The target was a bacterial thioredoxin, a member of a family of small proteins known for thiol-disulfide exchange. The site was a largely hydrophobic patch where strand residues lay beside a helix, bordered by loops, two arginines and the target's N-terminus.

Target sequence: MGERATLVQFSTAFCQPCRATRRILDEVAGMVAGVTHVEVDAEARLDLVRRLGVMRTPTVLVLDAAGRVTRRASGQPRKADVIAALGDAVP

The binder was a 116-residue nanobody (VHH), with this starting sequence: QLQLVESGGGLVQAGGSLRLSCTASGFAFDMGWFRQGPGKEREFVAVIEWWLGRTYYVDSVKGRFTISRDNAKNTLYLQMNSLKSEDTAVYYCAADRKLAGEFDYWGKGTRVTVSS

Backbone model:
Amino acid sequence: MGERATLVQFSTAFCQPCRATRRILDEVAGMVAGVTHVEVDAEARLDLVRRLGVMRTPTVLVLDAAGRVTRRASGQPRKADVIAALGDAVP
Amino acid sequence: QLQLVESGGGLVQAGGSLRLSCTASGFAFDMGWFRQGPGKEREFVAVIEWWLGRTYYVDSVKGRFTISRDNAKNTLYLQMNSLKSEDTAVYYCAADRKLAGEFDYWGKGTRVTVSS
């Protein structure tokens, strides 16, 4: 079985909303089969941050199985919103 | 764990063409090709980035090799034209699943031999 969706989180060090977001995304990824959480250090990947237009951390991207961005959230998301966004990414 | 399986290697005369494929068991962000010739270190050949599909090549293959991918099939391709003896190598598929700017996963390779 290939991956069904990916939750990409951009974070910086010493960021309490990033820590809270990590917990939410890890929990959701653990609840839904085929969902992976990838956390990116924004300071190590400024090239990617610039190209994606990430303006602040945390930022969360929801990707479908083909790697297309189906939803983007700037700031700490609510767990319910992450679950709803996965409904859009996973057929 | 992501699995990468290369195919399409073989023996070809100089000036000929080959198309390599790499099938991935799931989604990966950036994907690329590396090669290792006899007695040499592994070297970068080409990469296709996840975001917007930008491609980059080592100078020695520009204009002769084309990297592409089909995300629906999780398959990476390398079209190799105008092959030279110095292209003889084991070609490896590589993938980045962490977006860390480095390749985490590697295939076992497919051998390409270019004879004169």
């Amino acid at each position: 079985m290939g991956e069904r969706a990916t939750l990409v989180q951009f974070s910086t060090a010493f960021c309490q909303p990033c820590r809270a977001t990590r917990r939410i995304l890890d929990e959701v990824a653990g609840m839904v089969a085929g969902v992976t959480h990838v956390e990116v250090d924004a300071e190590a990947r400024l090239d990617l941050v610039r190209r994606l237009g990430v303006m602040r951390t945390p930022t969360v991207l929801v990707l479908d199985a083909a790697g297309r961005v189906t939803r983007r959230a700037s700031g700490q998301p609510r767990k319910a919103d992450v679950i709803a966004a996965l409904g859009d990414a996973v057929p | 764990q992501l699995q990468l399986v290369e195919s399409g290697g073989g023996l070809v005369q100089a000036g000929g063409s080959l198309r390599l494929s790499c099938t991935a068991s799931g989604f990966a962000f950036d994907m690329g090709w590396f090669r290792q010739g006899p007695g040499k270190e592994r070297e970068f050949v080409a990469v296709i980035e996840w975001w917007l599909g930008r491609t980059y090549y080592v100078d020695s293959v520009k204009g002769r090799f084309t990297i592409s991918r089909d995300n629906a099939k999780n398959t990476l391709y390398l079209q190799m034209n105008s092959l030279k003896s110095e292209d003889t190598a084991v070609y490896y598929c590589a993938a980045d699943r962490k977006l860390a700017g480095e390749f985490d996963y590697w295939g076992k390779g497919t051998r390409v031999t270019v004879s004169s």

Residues are numbered sequentially along each chain, not by an antibody scheme. Every structure and effect on binding described here was computed rather than measured. Each mutant was built on, and compared with, the best design up to that point, called the parent sequence.

## Mutant 1: R97V

The binder substitution R97V was predicted to leave binding about the same. Arginine had formed a salt bridge with target E3, whereas valine only grazed target V38. Losing the charge pair at no apparent cost suggested that it contributed little overall, as is common for salt bridges exposed to water. The parent sequence stayed as it was.

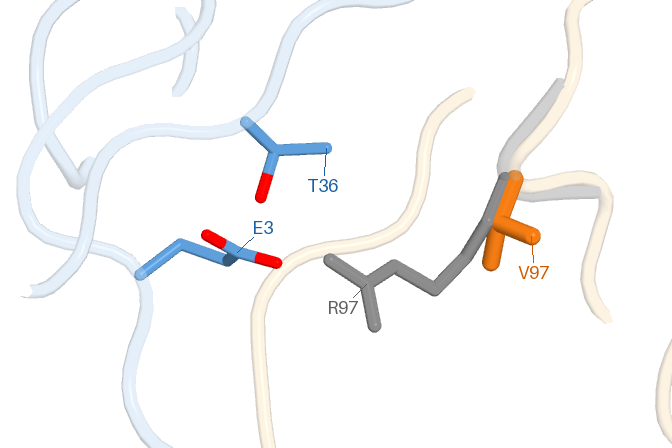
R97V near target E3 and T36, with the old side chain in gray, the new one in orange and target residues in blue. Dashes in these pictures mark polar contacts in a single prediction; the text goes by what most predictions agree on, which may be fewer bonds.

## Mutant 2: F27S

F27S was predicted to impair binding and was not kept. The phenylalanine ring had rested against target L63, A66 and G67. Serine instead touched target M1 and hydrogen-bonded to the backbone of target A65, while binder F29 and R97 also picked up contacts with M1. These gains apparently could not make up for a ring covering the nonpolar surface of the strand and loop.

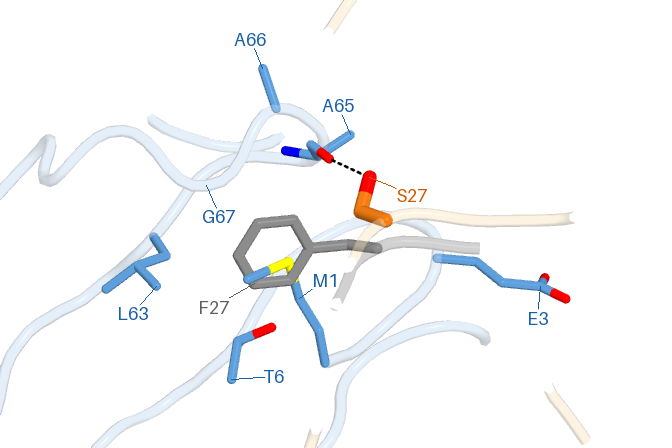
F27S with target M1, L63, A65, A66 and G67 among the surrounding residues.

## Mutant 3: L99Y

With L99Y, predicted binding was severely impaired. In the parent sequence, the leucine side chain sat against target V40 and L48, and its backbone hydrogen-bonded to target R45. The mutant could not be placed reliably on the target, so its contacts were unknown. A plausible reading is that a long, flat tyrosine did not fit a space that suited leucine. L99 stayed.

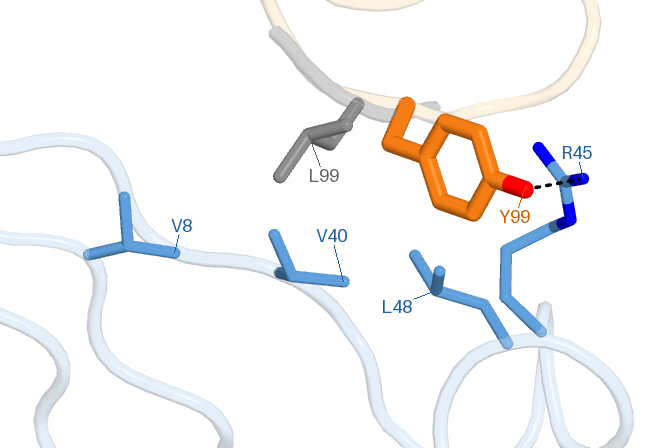
L99Y beside target V8, V40, R45 and L48.

## Mutant 4: W50L

W50L was predicted to impair binding greatly and was set aside. Tryptophan had done two jobs, packing against target L52 and L63 and donating a hydrogen bond to the backbone of target G67. No dependable binding geometry emerged with leucine. Although hydrophobic, it has less surface and no side-chain donor, and either shortfall could have mattered.

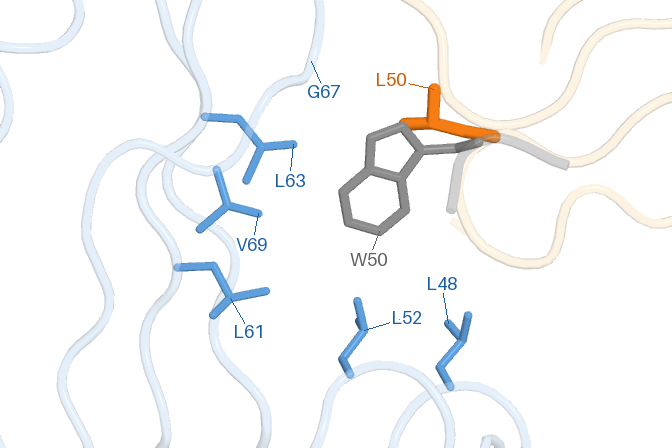
W50L among target L48, L52, L61, L63, G67 and V69.

## Mutant 5: W51K

The neighboring substitution, W51K, was predicted to impair binding sharply. Binder W51 had lain against target R51 and L52 and hydrogen-bonded to the backbone of that arginine. The mutant's placement was uncertain, but lysine removed an aromatic face and brought a positive charge toward a positive target residue, both likely liabilities. It was not carried forward.

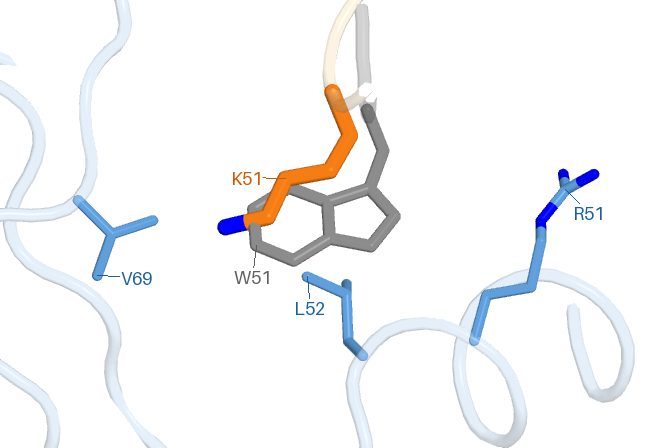
W51K laid onto the earlier design's pose, with target R51, L52 and V69.

## Mutant 6: L99I

L99I strongly impaired predicted binding, so leucine was retained. The modelling found no convincing arrangement to replace the one in which L99 met target V40 and L48. Isoleucine matches leucine in size and is similarly hydrophobic, but it branches closer to the backbone. The result suggested that this position depended on shape as well as on nonpolar character.

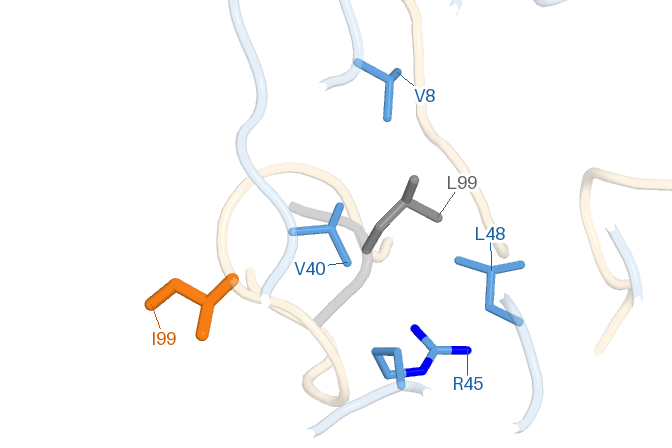
L99I superimposed on the earlier design's pose, near target V8, V40, R45 and L48.

## Mutant 7: W51Y

W51Y was predicted to improve binding, and this mutant became the parent sequence. Tyrosine preserved the packing against target R51 and L52, though tryptophan's hydrogen bond to the target backbone was lost. Taken with the lysine result, this pointed to an aromatic face as the useful feature, since a ring can lie along both arginine and leucine. The contacts did not reveal why the smaller ring did better.

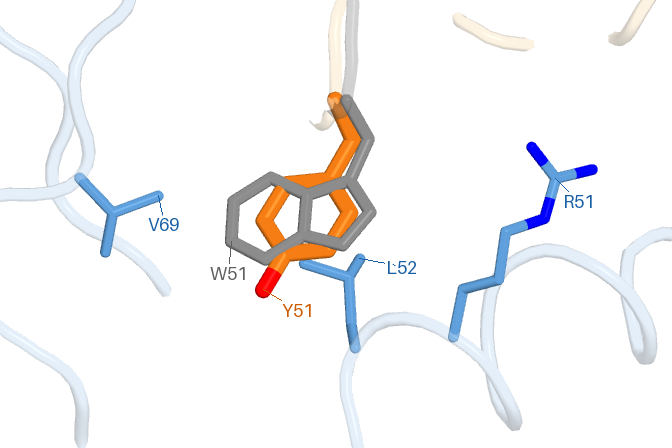
W51Y alongside target R51, L52 and V69.

## Mutant 8: A100D

Predicted binding was essentially unchanged by A100D. Alanine had only brushed target R45, and aspartate did the same. An acid near an arginine might have formed a salt bridge, but none appeared; opposite charges need a suitable distance and orientation to pair. The parent sequence kept A100.

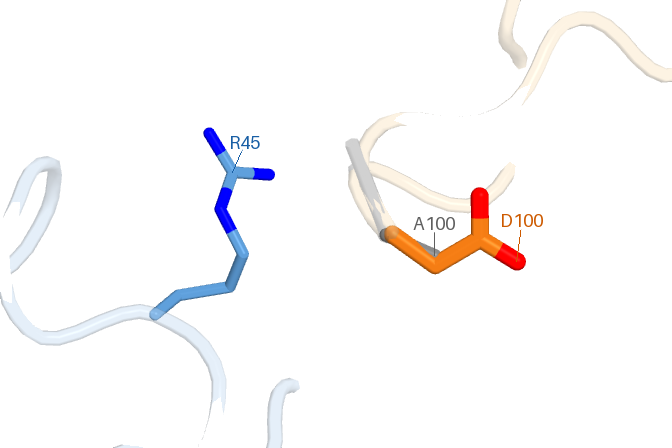
A100D next to target R45.

## Mutant 9: W50A

W50A was predicted to impair binding drastically and was discarded. A methyl group could hardly span target L52 and L63 as tryptophan had, nor could it hydrogen-bond to target G67. The mutant had no well-defined position on the target, consistent with the loss of a major anchor.

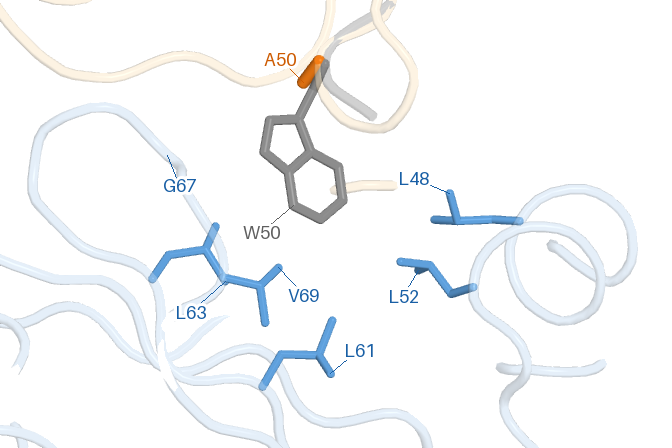
W50A placed on the earlier design's pose, with target residues including L52, L63 and G67.

## Mutant 10: R54K

R54K had no appreciable effect on predicted binding. Binder R54 had stood close to target R51, a potentially repulsive pairing, while lysine made no consistent contact with the target. Removing that close approach brought no benefit, so it may have cost little in the first place, although lysine did retain the positive charge. R54 remained.

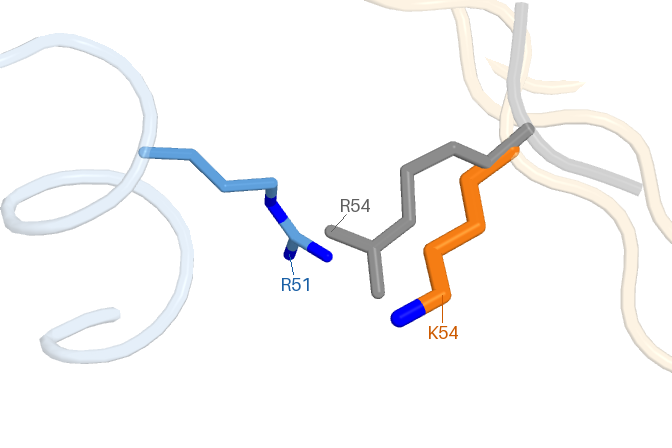
R54K shown with target R51.

## Mutant 11: L99N

For L99N, the prediction was heavily impaired binding, and the substitution was dropped. Asparagine roughly resembles leucine in outline, but its polar amide is a poor partner for target V40 and L48, the side chains that leucine had contacted. No trustworthy complex was obtained. Alongside the tyrosine and isoleucine mutants, this implied a need for both leucine's shape and its hydrophobicity.

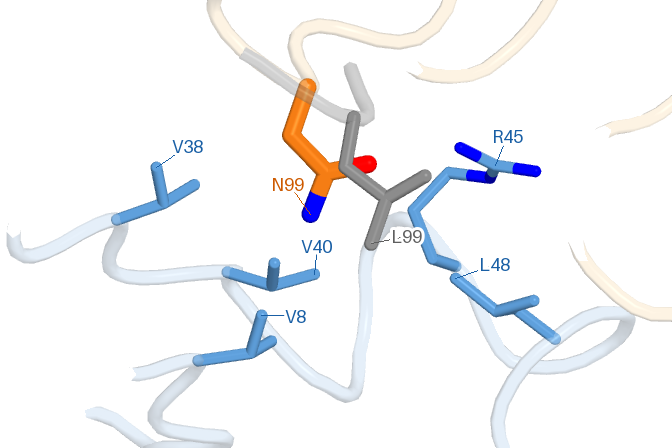
L99N overlaid on the earlier design's pose, with target V8, V38, V40, R45 and L48.

## Mutant 12: W50T

W50T was predicted to impair binding by a wide margin, leaving the parent sequence unchanged. Threonine can donate a hydrogen bond, but it was probably too short to reach the target G67 backbone while also covering target L52 and L63 as tryptophan had. The binder's orientation was too uncertain to assign new contacts.

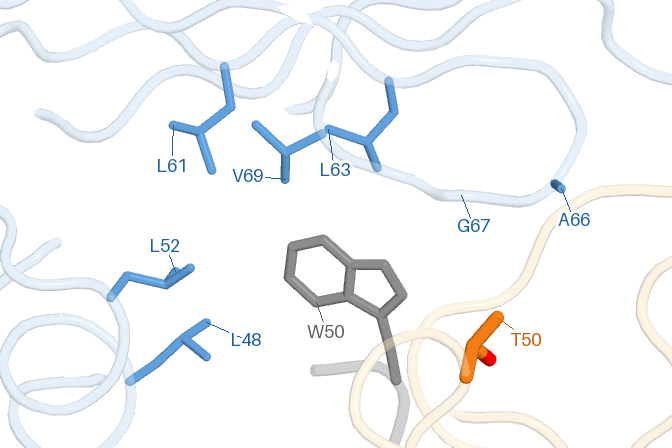
W50T set onto the earlier design's pose, with target residues including L52, L63, A66 and G67.

## Mutant 13: L52G

The binder substitution L52G improved predicted binding and joined W51Y in the parent sequence. This leucine, distinct from the target's own L52, had made no lasting contact across the interface, and glycine only skimmed target R51. So light a touch did not explain the gain. Glycine permits backbone angles that other residues disfavor, and it may have let the loop bearing binder W50 and Y51 settle more comfortably.

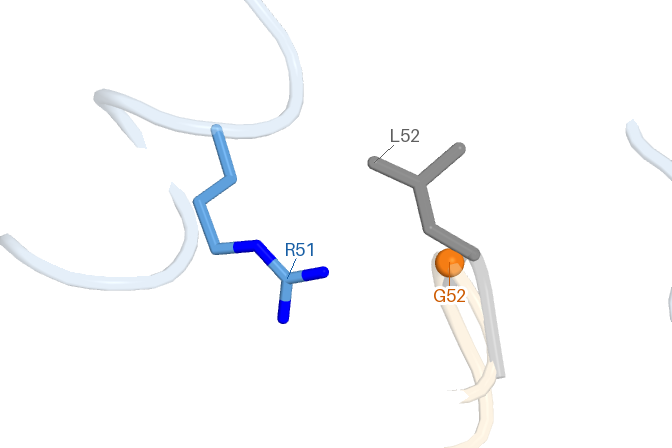
Binder L52G near target R51.

## Mutant 14: R97Y

R97Y was predicted to impair binding and was not adopted. Tyrosine replaced the salt bridge to target E3 with a hydrogen bond and packing against the same glutamate. Because valine had earlier given up the salt bridge without penalty, lost charge alone was an unlikely cause. The rigid bulk of the ring may have been awkward so near the target's N-terminus.

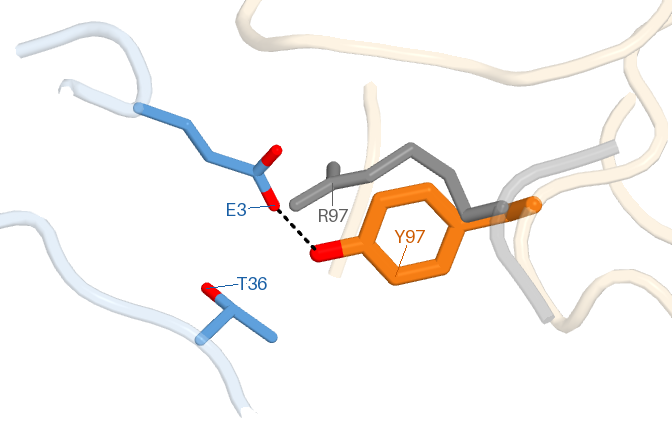
R97Y beside target E3 and T36.

## Mutant 15: F29Y

F29Y severely impaired modelled binding, so F29 stayed. Phenylalanine had nestled against target V8, V38 and L63, three nonpolar strand residues, whereas the tyrosine mutant gave no credible docked structure. The two side chains differ by just a hydroxyl group. That group probably either lacked room or would have been buried without a good hydrogen-bond partner.

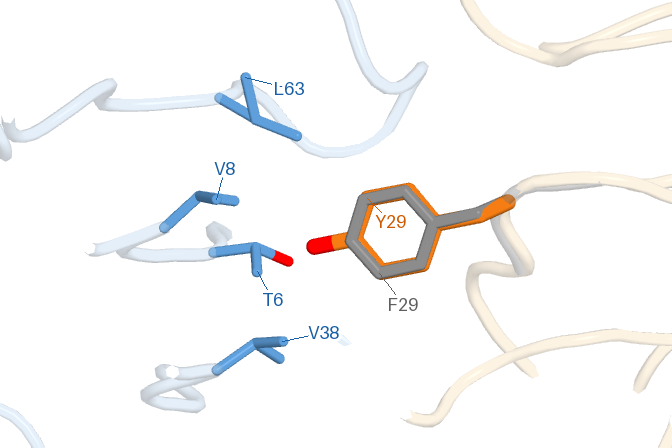
F29Y mapped onto the earlier design's pose, with target T6, V8, V38 and L63.

## Mutant 16: R97S

R97S was predicted to improve binding and was carried into the parent sequence. Serine gave up the salt bridge with target E3 and made only glancing contact with target M1 and V38. Meanwhile, binder F27 and F29 both gained packing against M1. A small side chain may have left room for this methionine to meet the two rings. That would fit the trend from serine through the neutral valine to the unfavorable tyrosine, although valine was tested in an earlier parent sequence.

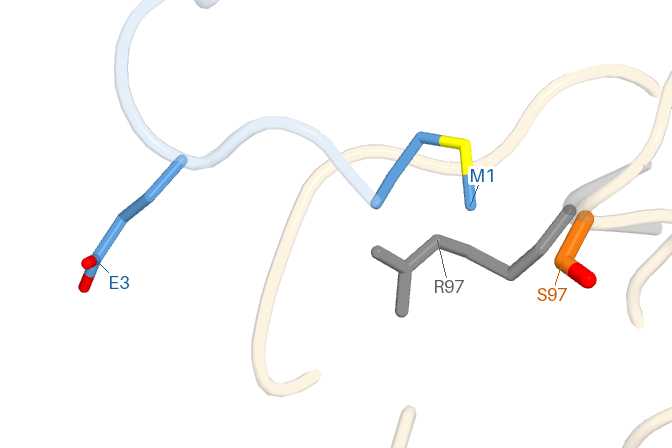
R97S with target M1 and E3.

## Mutant 17: W50V

W50V was predicted to impair binding profoundly and was not kept. Valine is nonpolar, but it offers neither the broad ring that had covered target L52 and L63 nor a donor for the target G67 backbone. As with leucine, alanine and threonine here, the calculation did not settle on a reliable complex.

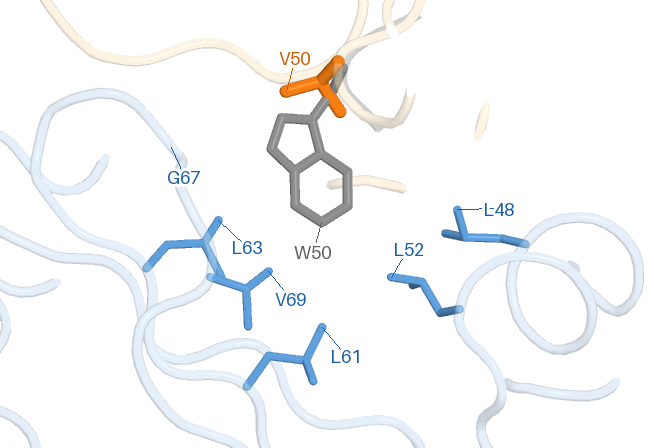
W50V laid over the earlier design's pose, with target L48, L52, L61, L63, G67 and V69.

## What this target wants from a binder

The best design carried W51Y/L52G/R97S and was predicted to bind far better than the starting sequence, with a confidently modelled interface.

Final sequence: QLQLVESGGGLVQAGGSLRLSCTASGFAFDMGWFRQGPGKEREFVAVIEWYGGRTYYVDSVKGRFTISRDNAKNTLYLQMNSLKSEDTAVYYCAADSKLAGEFDYWGKGTRVTVSS

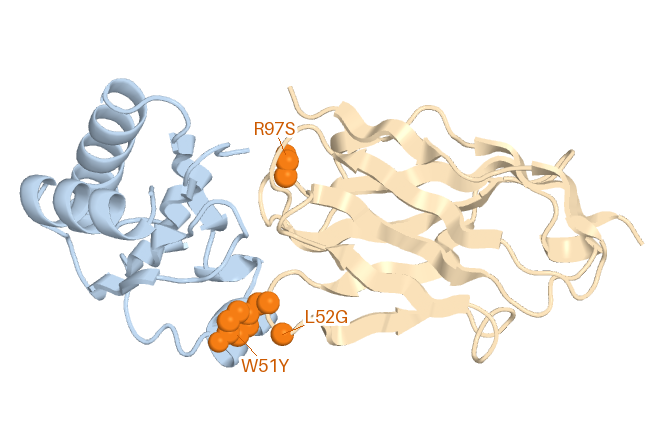
The whole final complex, with the target in pale blue, the binder in pale orange and side chains that differ from the start as orange spheres.

The predictions favored a hydrophobic interface carried by binder positions 27, 29, 50, 51 and 99. F27 covered target M1, L63, A66 and G67, while F29 met target M1, V8, V38 and L63. W50 combined broad packing on target L52 and L63 with a hydrogen bond to the G67 backbone. Position 51 favored an aromatic ring against target R51 and L52, with tyrosine ahead of tryptophan. At position 99, against target V40 and L48, leucine far outperformed every alternative tried.

Around this core, binder E49 formed a salt bridge with target R51, and binder N71 hydrogen-bonded to the backbone of target A66, though neither was tested by substitution. Small residues were favored at two supporting binder positions, glycine at 52 and serine at 97, perhaps because they helped the anchors sit well. Adding an acid at 100 or swapping the basic residue at 54 made little difference.

The predictions argued against shrinking F27 or W50, adding a hydroxyl to F29, placing lysine at 51 or tyrosine at 97, and altering the shape or polarity of L99. At the nonpolar center of this site, even substitutions as conservative as F29Y and L99I carried a large predicted cost.